# Reading a minibinder's interface with a bacterial hydrolase

The target is a bacterial protein containing an AB hydrolase-1 domain.

Target sequence: MQSHFLIHKGANLHFRLGGQADAPVMVLLHGGFGSIEDFAALLPRLQQHFRVLAIDTRGHGRSTFGHATLTYAQAAEDVRRILQHLDIRQYSVFGFSDGGIIAYRLGAEDEQVQRISTIGSAWHKDHLSATRPMFEAVDAEFVREHMPEQLAAYEAENPEVDVEKWVGSLRAMWLDESDSGYPNQTVSRIKAQVLAIRGEADFLYSLADWAALKNELPDAHLMNIPFAAHEVIKEQPDMVWAALQAFQKHETMPV

The starting binder has 63 residues and two helices: MSDFDDFLRALVKKLLKKVEEALKDADDSGGDDDEIRELKAMKKFLEEMLRMLERVKRRRRRR

Modelled complex:
């Protein structure tokens, strides 16, 4: 895949293009603290079947922060700017964790989204009732002590390393209960087909909260993957791939 | 990455320590029954999360 950059709101946003030029576009959105590399286990297969657009979220990987505050809304707007720049008018999205929350916002706000696949992705600020104490406890010191390999990857890739800003901006995004935060009830506006994947042992995104998506999106497809926790792509890549293939072939049917 | 599960385990352990300290302080000061009930519920929730994270760790060690 080949690297590209787009300046938007003072950030130099990094993205990679590859795969089949004439195939349907699949946008890849990684998790918090992550990068395009979150998809490494699936990238070869994705490139055989899709035109792949993989994006480093603002302040992550090779993307800089610029002047905008990192929020789920701003991250979604950054994706739309990249798509507009590439003149892409129809696309599917595959989002992991934070990337899936961004994907839900895209689906609720942009009718050009055809299919949304998510892994371990909350969609309502009320999901914070379980996770808020953990998110509030995260700071740069804690990341340095307990996530040294992820920190080293960030420091090796990012052109404007600032660990306090990186961690602080992510923490603020997770705790954002304003209109720039979680999509909340706006997920009911999604016209795209939805596949929501959850690892069986994912404690960041409860079984109940995941299942409740069907209350807002009765036609959403749910897949619970046994033998996986939050990082399902690394833990069960073959099950994820089989689901994506089946989902790509699925045609909308009346209930 | 494998670091993320270790990171989350450390967070849960840190929160459990804080909740246990708060329970001791509430008990020592004759604390409010509602406060104690809420702290015990939070402790139970965090203990369940830690049990799930330790199960995931054991699976990875068998490799």
């Amino acid at each position: 895949m080949q690297s590209h950059f787009l300046i938007h709101k003072g950030a130099n946003l990094h993205f990679r293009l590859g795969g089949q030029a004439d195939a349907p576009v699949m946008v890849l959105l990684h998790g918090g603290f992550g990068s395009i590399e979150d998809f490494a286990a699936l990238l070869p297969r994705l490139q055989q079947h899709f035109r792949v657009l993989a994006i480093d979220t603002r302040g992550h990987g090779r993307s800089t922060f610029g002047h905008a505050t990192l929020t789920y809304a701003q991250a979604a707007e950054d994706v739309r700017r990249i798509l507009q720049h590439l003149d892409i008018r129809q696309y599917s999205v595959f989002g992991f964790s934070d990337g899936g929350i961004i994907a839900y916002r895209l689906g609720a706000e942009d009718e050009q989204v055809q299919r949304i696949s998510t892994i371990g992705s909350a969609w309502h600020k009320d999901h914070l009732s379980a996770t808020r104490p953990m998110f509030e406890a995260v700071d740069a010191e804690f990341v340095r002590e307990h996530m040294p390999e992820q920190l080293a990857a960030y420091e090796a890739e990012n052109p404007e390393v600032d660990v306090e800003k990186w961690v602080g901006s992510l923490r603020a995004m997770w705790l954002d209960e304003s209109d720039s935060g979680y999509p909340n009830q706006t997920v009911s506006r999604i016209k795209a087909q939805v596949l929501a994947i959850r690892g069986e042992a994912d404690f960041l995104y409860s079984l109940a909260d995941w299942a409740a998506l069907k209350n807002e999106l009765p036609d959403a497809h749910l897949m619970n993957i046994p033998f996986a926790a939050h990082e399902v792509i690394k833990e069960q890549p073959d099950m994820v791939w089989a689901a994506l293939q089946a989902f790509q072939k699925h045609e909308t049917m009346p209930v | 990455m494998s670091d993320f599960d270790d990171f989350l385990r450390a967070l849960v352990k840190k929160l459990l320590k804080k909740v246990e300290e708060a329970l001791k302080d509430a008990d020592d000061s004759g604390g409010d029954d509602d406060e104690i009930r809420e702290l015990k519920a939070m402790k139970k929730f965090l203990e369940e999360m830690l049990r799930m994270l330790e199960r995931v760790k054991r699976r990875r060690r068998r490799r």

One side of the target's site is a largely helical stretch running from S129 to Q150. The other consists mainly of loops, with hydrophobic F203, L204 and F227 near acidic E200, E231 and E235.

All structures and binding outcomes here are computed predictions, and none is a measurement. Each mutant is compared with the reference, the best design so far, which is initially the starting binder. Mutations always refer to the binder.

## L11->F + L53->V

L11->F + L53->V is a large predicted loss for binding. In the reference, L11 on helix 1 nestles among target M134, A137, V138 and F142, while L53 on helix 2 meets target F203. The mutant cannot be placed reliably. A rigid ring may crowd the first site, or the shorter valine may leave a gap at the second. Both mutations are dropped.

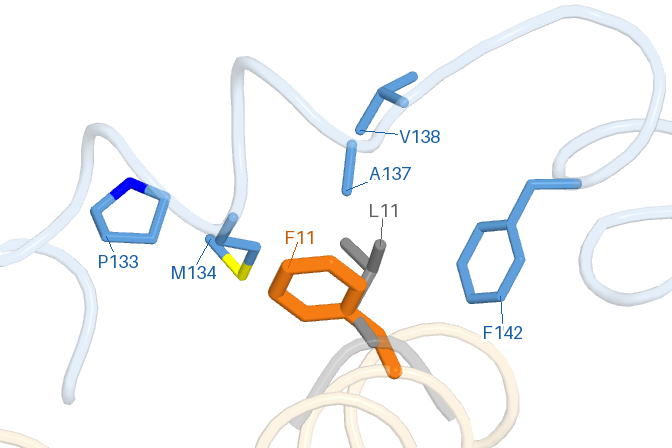
L11->F near target M134, A137, V138 and F142, with the old side chain gray, the new one orange and target residues blue. Only one of the repeated predictions is pictured each time, with dashes for its possible hydrogen bonds; the text goes by what most predictions agree on, which may be fewer bonds.

## V12->I

With V12->I, the complex is predicted to form about as readily. Valine on helix 1 only grazes target M134, whereas the longer isoleucine reaches target F203. The added hydrophobic contact brings no clear benefit, and the reference stands.

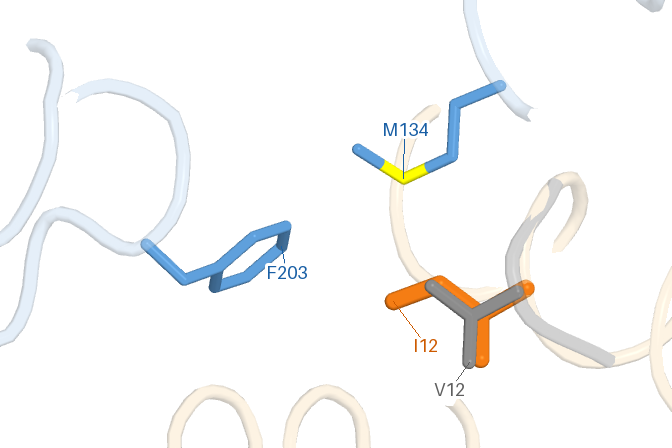
V12->I beside target M134 and F203.

## R55->K

Mutant R55->K has a predicted affinity similar to the reference's. Neither side chain makes lasting contact with the target from this helix 2 position, and the positive charge is preserved. Arginine stays.

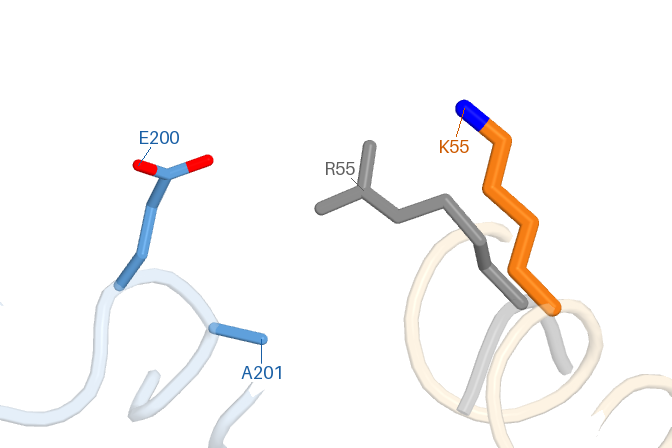
R55->K with target E200 and A201.

## S2->V + L8->I

S2->V + L8->I is a predicted loss for binding. In the N-terminal loop, serine brushes target E149 and E231, while valine rests against target H146 and P148. On helix 1, leucine lies against target F203 and L204, but isoleucine only skims M134 and L204. Binder M1 gains target E149, and binder M52 loses target A201.

Isoleucine branches closer to the backbone than leucine and may fit less well, though either mutation could be responsible. Neither is kept.

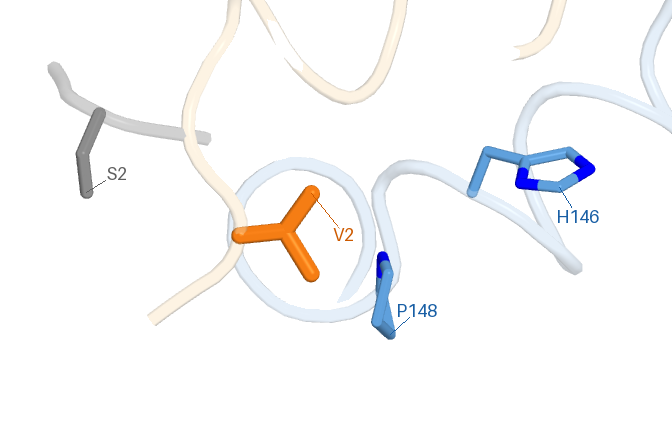
S2->V near target H146 and P148, with the old binder superimposed on the new pose.

## F7->W

With F7->W, the complex is predicted to form far less readily. F7 on helix 1 is surrounded by target V138, F142, V143, H146 and M147. With tryptophan, no dependable binding geometry emerges, which suggests that this pocket is too snug for a double ring. Phenylalanine stays.

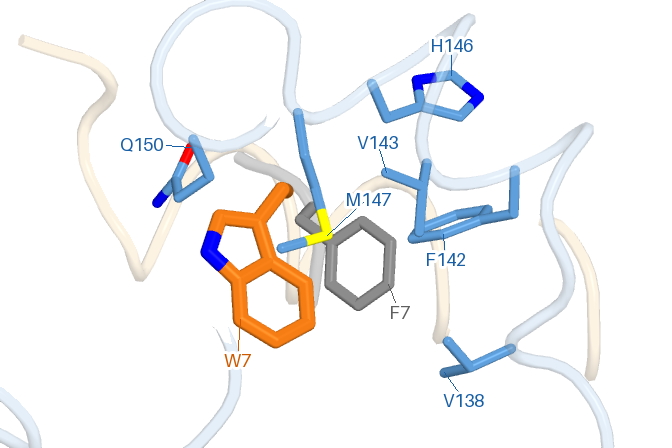
F7->W among target V138, F142, V143, H146 and M147.

## L15->V

Mutant L15->V has a higher predicted affinity than the reference. Both side chains touch target P133 and M134 from helix 1, and binder K14 now also reaches target A137. The smaller residue may let the helix settle closer while keeping its hydrophobic contact. This mutant becomes the reference.

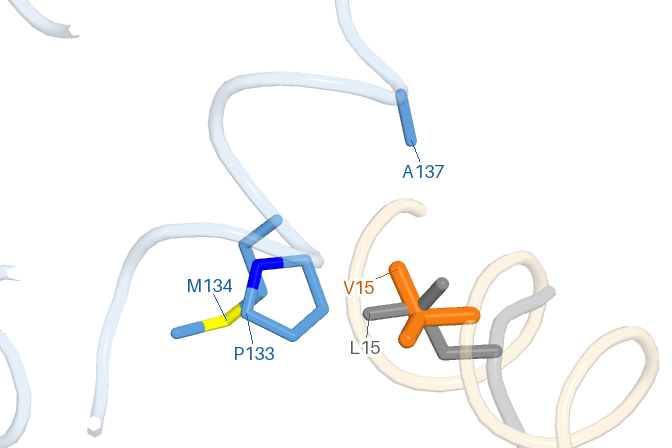
L15->V beside target P133, M134 and A137.

## D3->E + V12->A

D3->E + V12->A is a predicted gain for binding. In the current reference, D3 on helix 1 has no persistent partner. The longer glutamate lies along target M147, P148 and E149 and hydrogen-bonds to the backbone of E149 and Q150, despite the nearby negative charge of E149.

Alanine at position 12 gives up a glancing contact with target M134. On helix 2, binder M42, F45 and L46 gain target A130, F203 and M134, respectively. Both the new hydrogen bonds and closer seating could contribute, and the pair is carried forward.

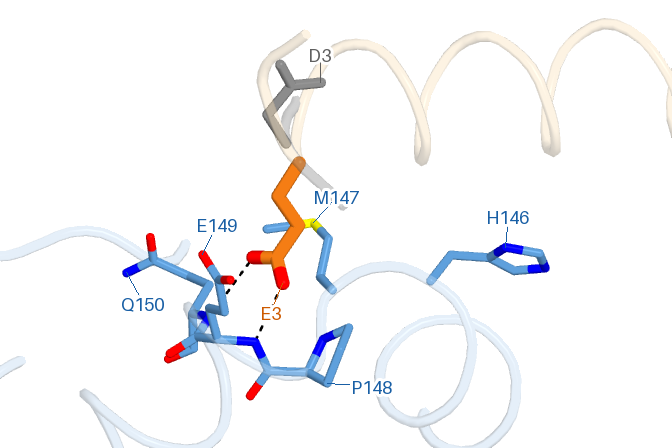
D3->E alongside target H146 through Q150.

## E48->K

With E48->K, the complex is predicted to form about as readily. Either residue leans on target F203 from helix 2, although in the mutant binder F45 loses target A130. Tolerance of a charge reversal suggests that the contact uses the side chain's nonpolar stem. The reference is unchanged.

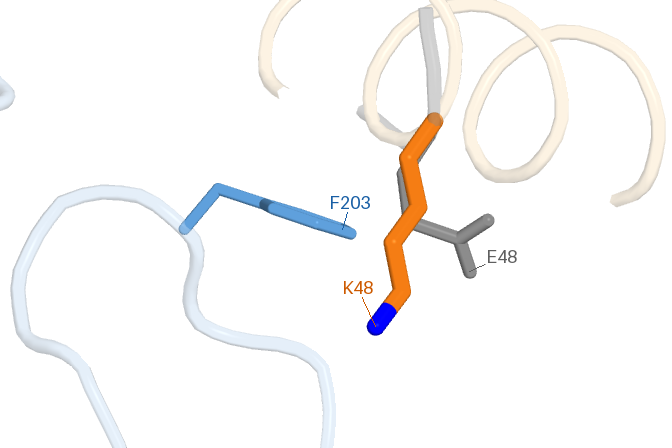
E48->K next to target F203.

## M42->V

Mutant M42->V has a predicted affinity close to the reference's. Methionine on helix 2 spans target A130 and P133, while the shorter valine keeps only P133. Binder F45 also loses target F203. These contacts appear individually dispensable, but the mutation is not adopted.

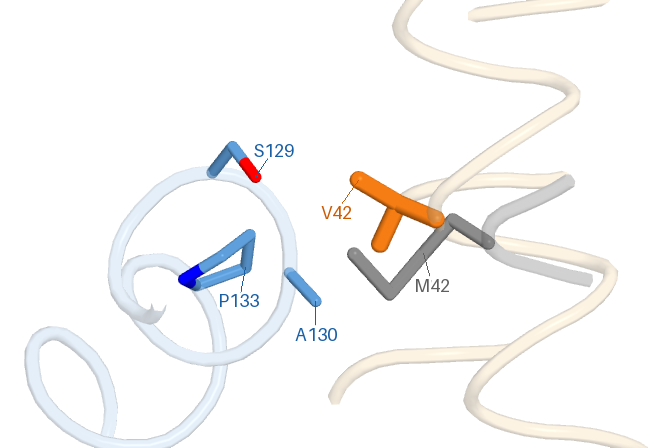
M42->V near target S129, A130 and P133.

## F4->Q + F45->I

F4->Q + F45->I is a predicted loss for binding. F4 on helix 1 touches target L204, H230 and E231, of which glutamine retains only E231. F45 on helix 2 meets target A130 and F203, whereas isoleucine has no stable partner.

Around target F203, binder E48 and M52 lose contact while L8 and L53 gain it. Removing both rings plausibly costs hydrophobic burial, but their shares cannot be separated. Both phenylalanines stay.

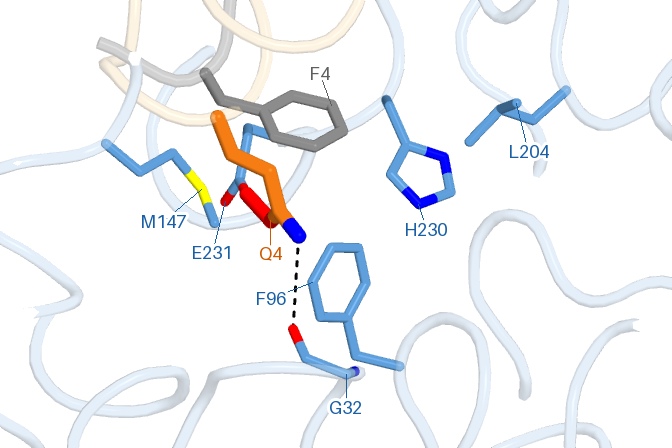
F4->Q with target residues including M147, L204, H230 and E231.

## D5->N + R59->Y

With D5->N + R59->Y, the complex is predicted to form more readily. D5 on helix 1 places a negative charge near target E231 and E235. Asparagine removes that charge and hydrogen-bonds to E235. On helix 2, R59 has no regular partner, while tyrosine sits against target F227.

Binder F4, M52 and V56 also gain target M147, E200 and A228, respectively. Relieved repulsion and aromatic packing are both plausible causes, and the double mutant becomes the reference.

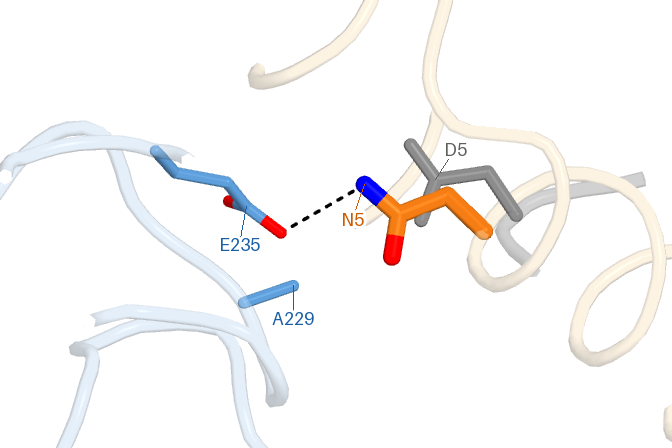
D5->N beside target A229 and E235.

## F4->M + E35->V

Mutant F4->M + E35->V has a predicted affinity similar to the reference's. Methionine keeps target E231 but gives up the ring's contacts with M147, L204 and H230. Position 35 on helix 2 engages the target with neither side chain. The contacts do not explain why so little changes, and neither mutation is kept.

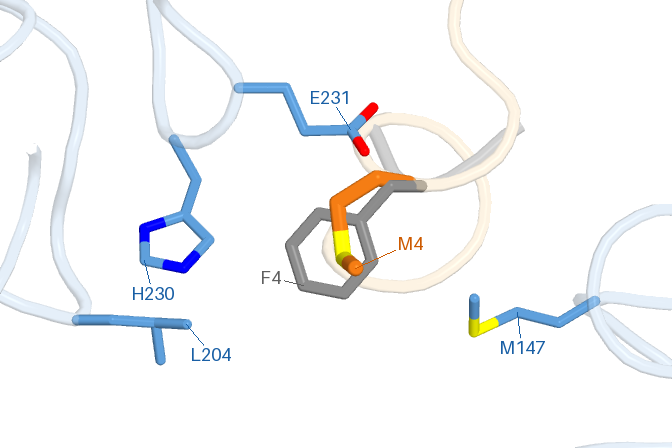
F4->M among target M147, L204, H230 and E231.

## F4->M

F4->M alone is predicted to be binding-neutral. Again, only the contact with target E231 remains, so E35->V does not appear to have masked a penalty. The ring at position 4 seems replaceable, at least by a flexible hydrophobic side chain. The reference keeps F4.

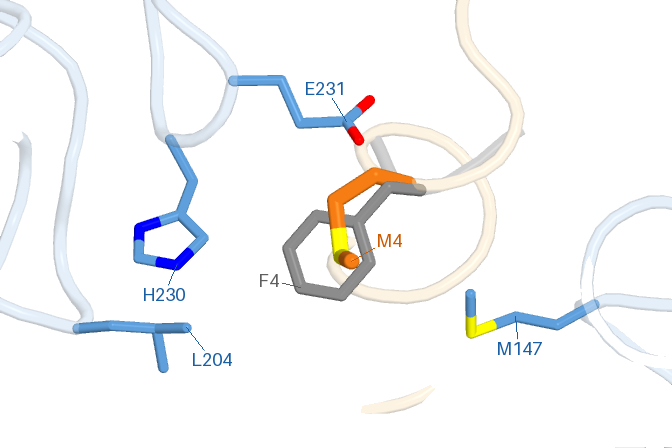
The single mutation F4->M with target M147, L204, H230 and E231.

## M1->V + L53->I

With M1->V + L53->I, the complex is predicted to form less readily. The terminal methionine has no settled contact, and valine merely brushes target E231 and K234. L53 by now only grazes target A229, and isoleucine loses even that.

Binder A10 gains target F142, but binder F4 loses target M147 and V56 loses A228. These distant changes suggest a small shift in how the helices sit. Both mutations are dropped.

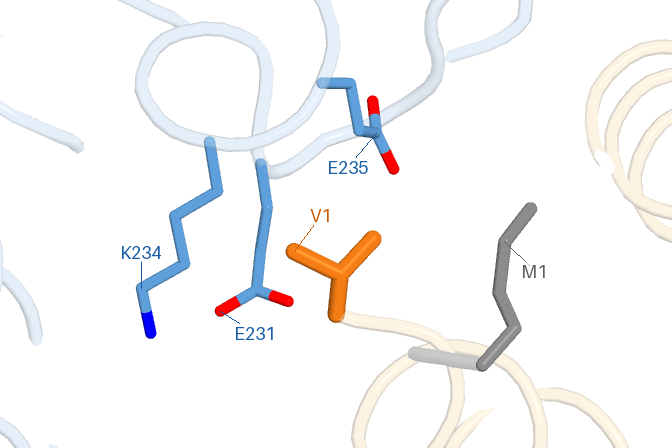
M1->V near target E231, K234 and E235, with the old binder superimposed on the new pose.

## M42->Q

Mutant M42->Q has about the same predicted affinity as the reference. Glutamine keeps target P133 and trades nonpolar contact with A130 for a hydrogen bond to its backbone. Binder V56 gains target F227. As with valine, position 42 appears permissive, and methionine stays.

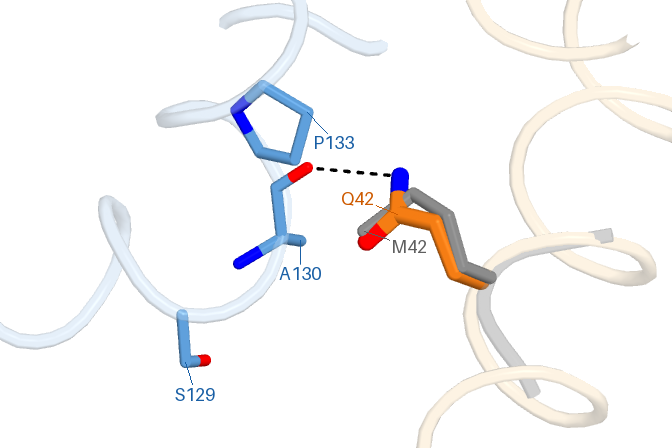
M42->Q beside target S129, A130 and P133.

## S2->T + L53->I

S2->T + L53->I is a predicted loss for binding. Threonine preserves serine's hydrogen bond to target E231. Isoleucine again loses the light touch on target A229, and binder F4 again loses target M147.

Position 53 is the main suspect, since every mutant with isoleucine or valine there fares worse. These beta-branched residues suit helices less well than leucine, though neither is tested alone at this position. The reference stands.

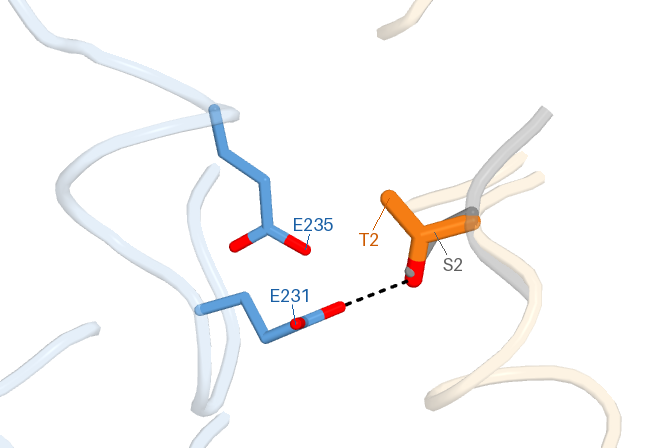
S2->T near target E231 and E235.

## L11->F + F45->Y

With L11->F + F45->Y, the complex is predicted to form far less readily. Phenylalanine at position 11 keeps target M134 and F142 but loses A137 and V138. Tyrosine at position 45 keeps target F203 and hydrogen-bonds to its backbone, but loses A130 and M134.

Binder F7 shifts toward target M134 and away from V138, V143 and M147, while binder V56 gains target F227. A ring at position 11 may push F7 out of its pocket. That fits the earlier L11->F mutant, although both carry a second mutation. Neither change is kept.

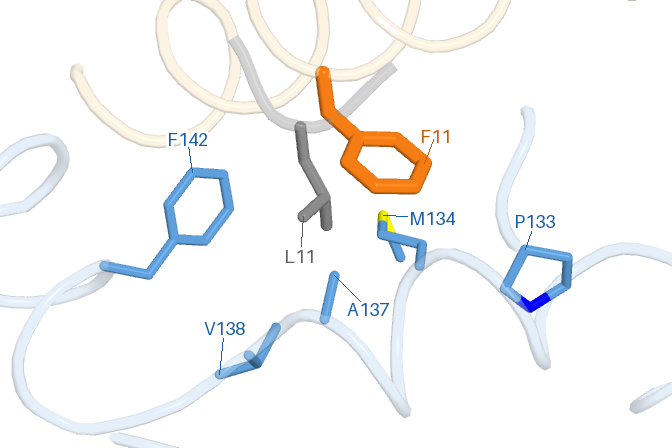
L11->F among target P133, M134, A137, V138 and F142.

## What this target wants from a binder

The best design carries D3->E + D5->N + V12->A + L15->V + R59->Y and is predicted to bind far better than the starting binder.

Final sequence: MSEFNDFLRALAKKVLKKVEEALKDADDSGGDDDEIRELKAMKKFLEEMLRMLERVKRYRRRR

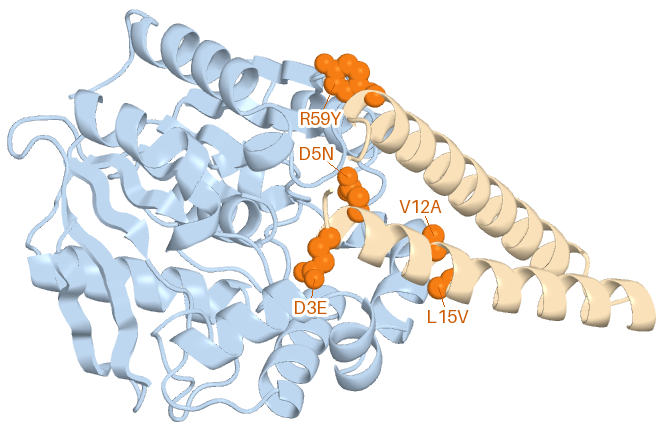
The final complex, with the target pale blue, the binder pale orange and side chains that differ from the start shown as orange spheres.

The predictions favor a closely fitted hydrophobic core on helix 1. Binder F7 fills the pocket lined by target V138, F142, V143, H146 and M147, with L11 beside it and a compact valine at position 15 against target P133 and M134. Leucine at position 8 covers target L204. On helix 2, binder F45, M49 and M52 gather around target F203.

At the edges, the favored combinations pair a glutamate at position 3, reaching the target backbone, with a small alanine at 12. They also pair a neutral hydrogen-bond donor at 5, facing target E235, with an aromatic residue at 59, against target F227. Position 4 accepts methionine, and positions 42, 48 and 55 tolerate the substitutions tried.

The clearest thing to avoid is tryptophan at position 7. Evidence from paired mutations also argues against phenylalanine at 11, beta-branching at 53 and, more tentatively, isoleucine at 8, replacing F45, or a negative charge at 5. On this surface, the predictions favor side chains that fit over those that simply add bulk or contacts.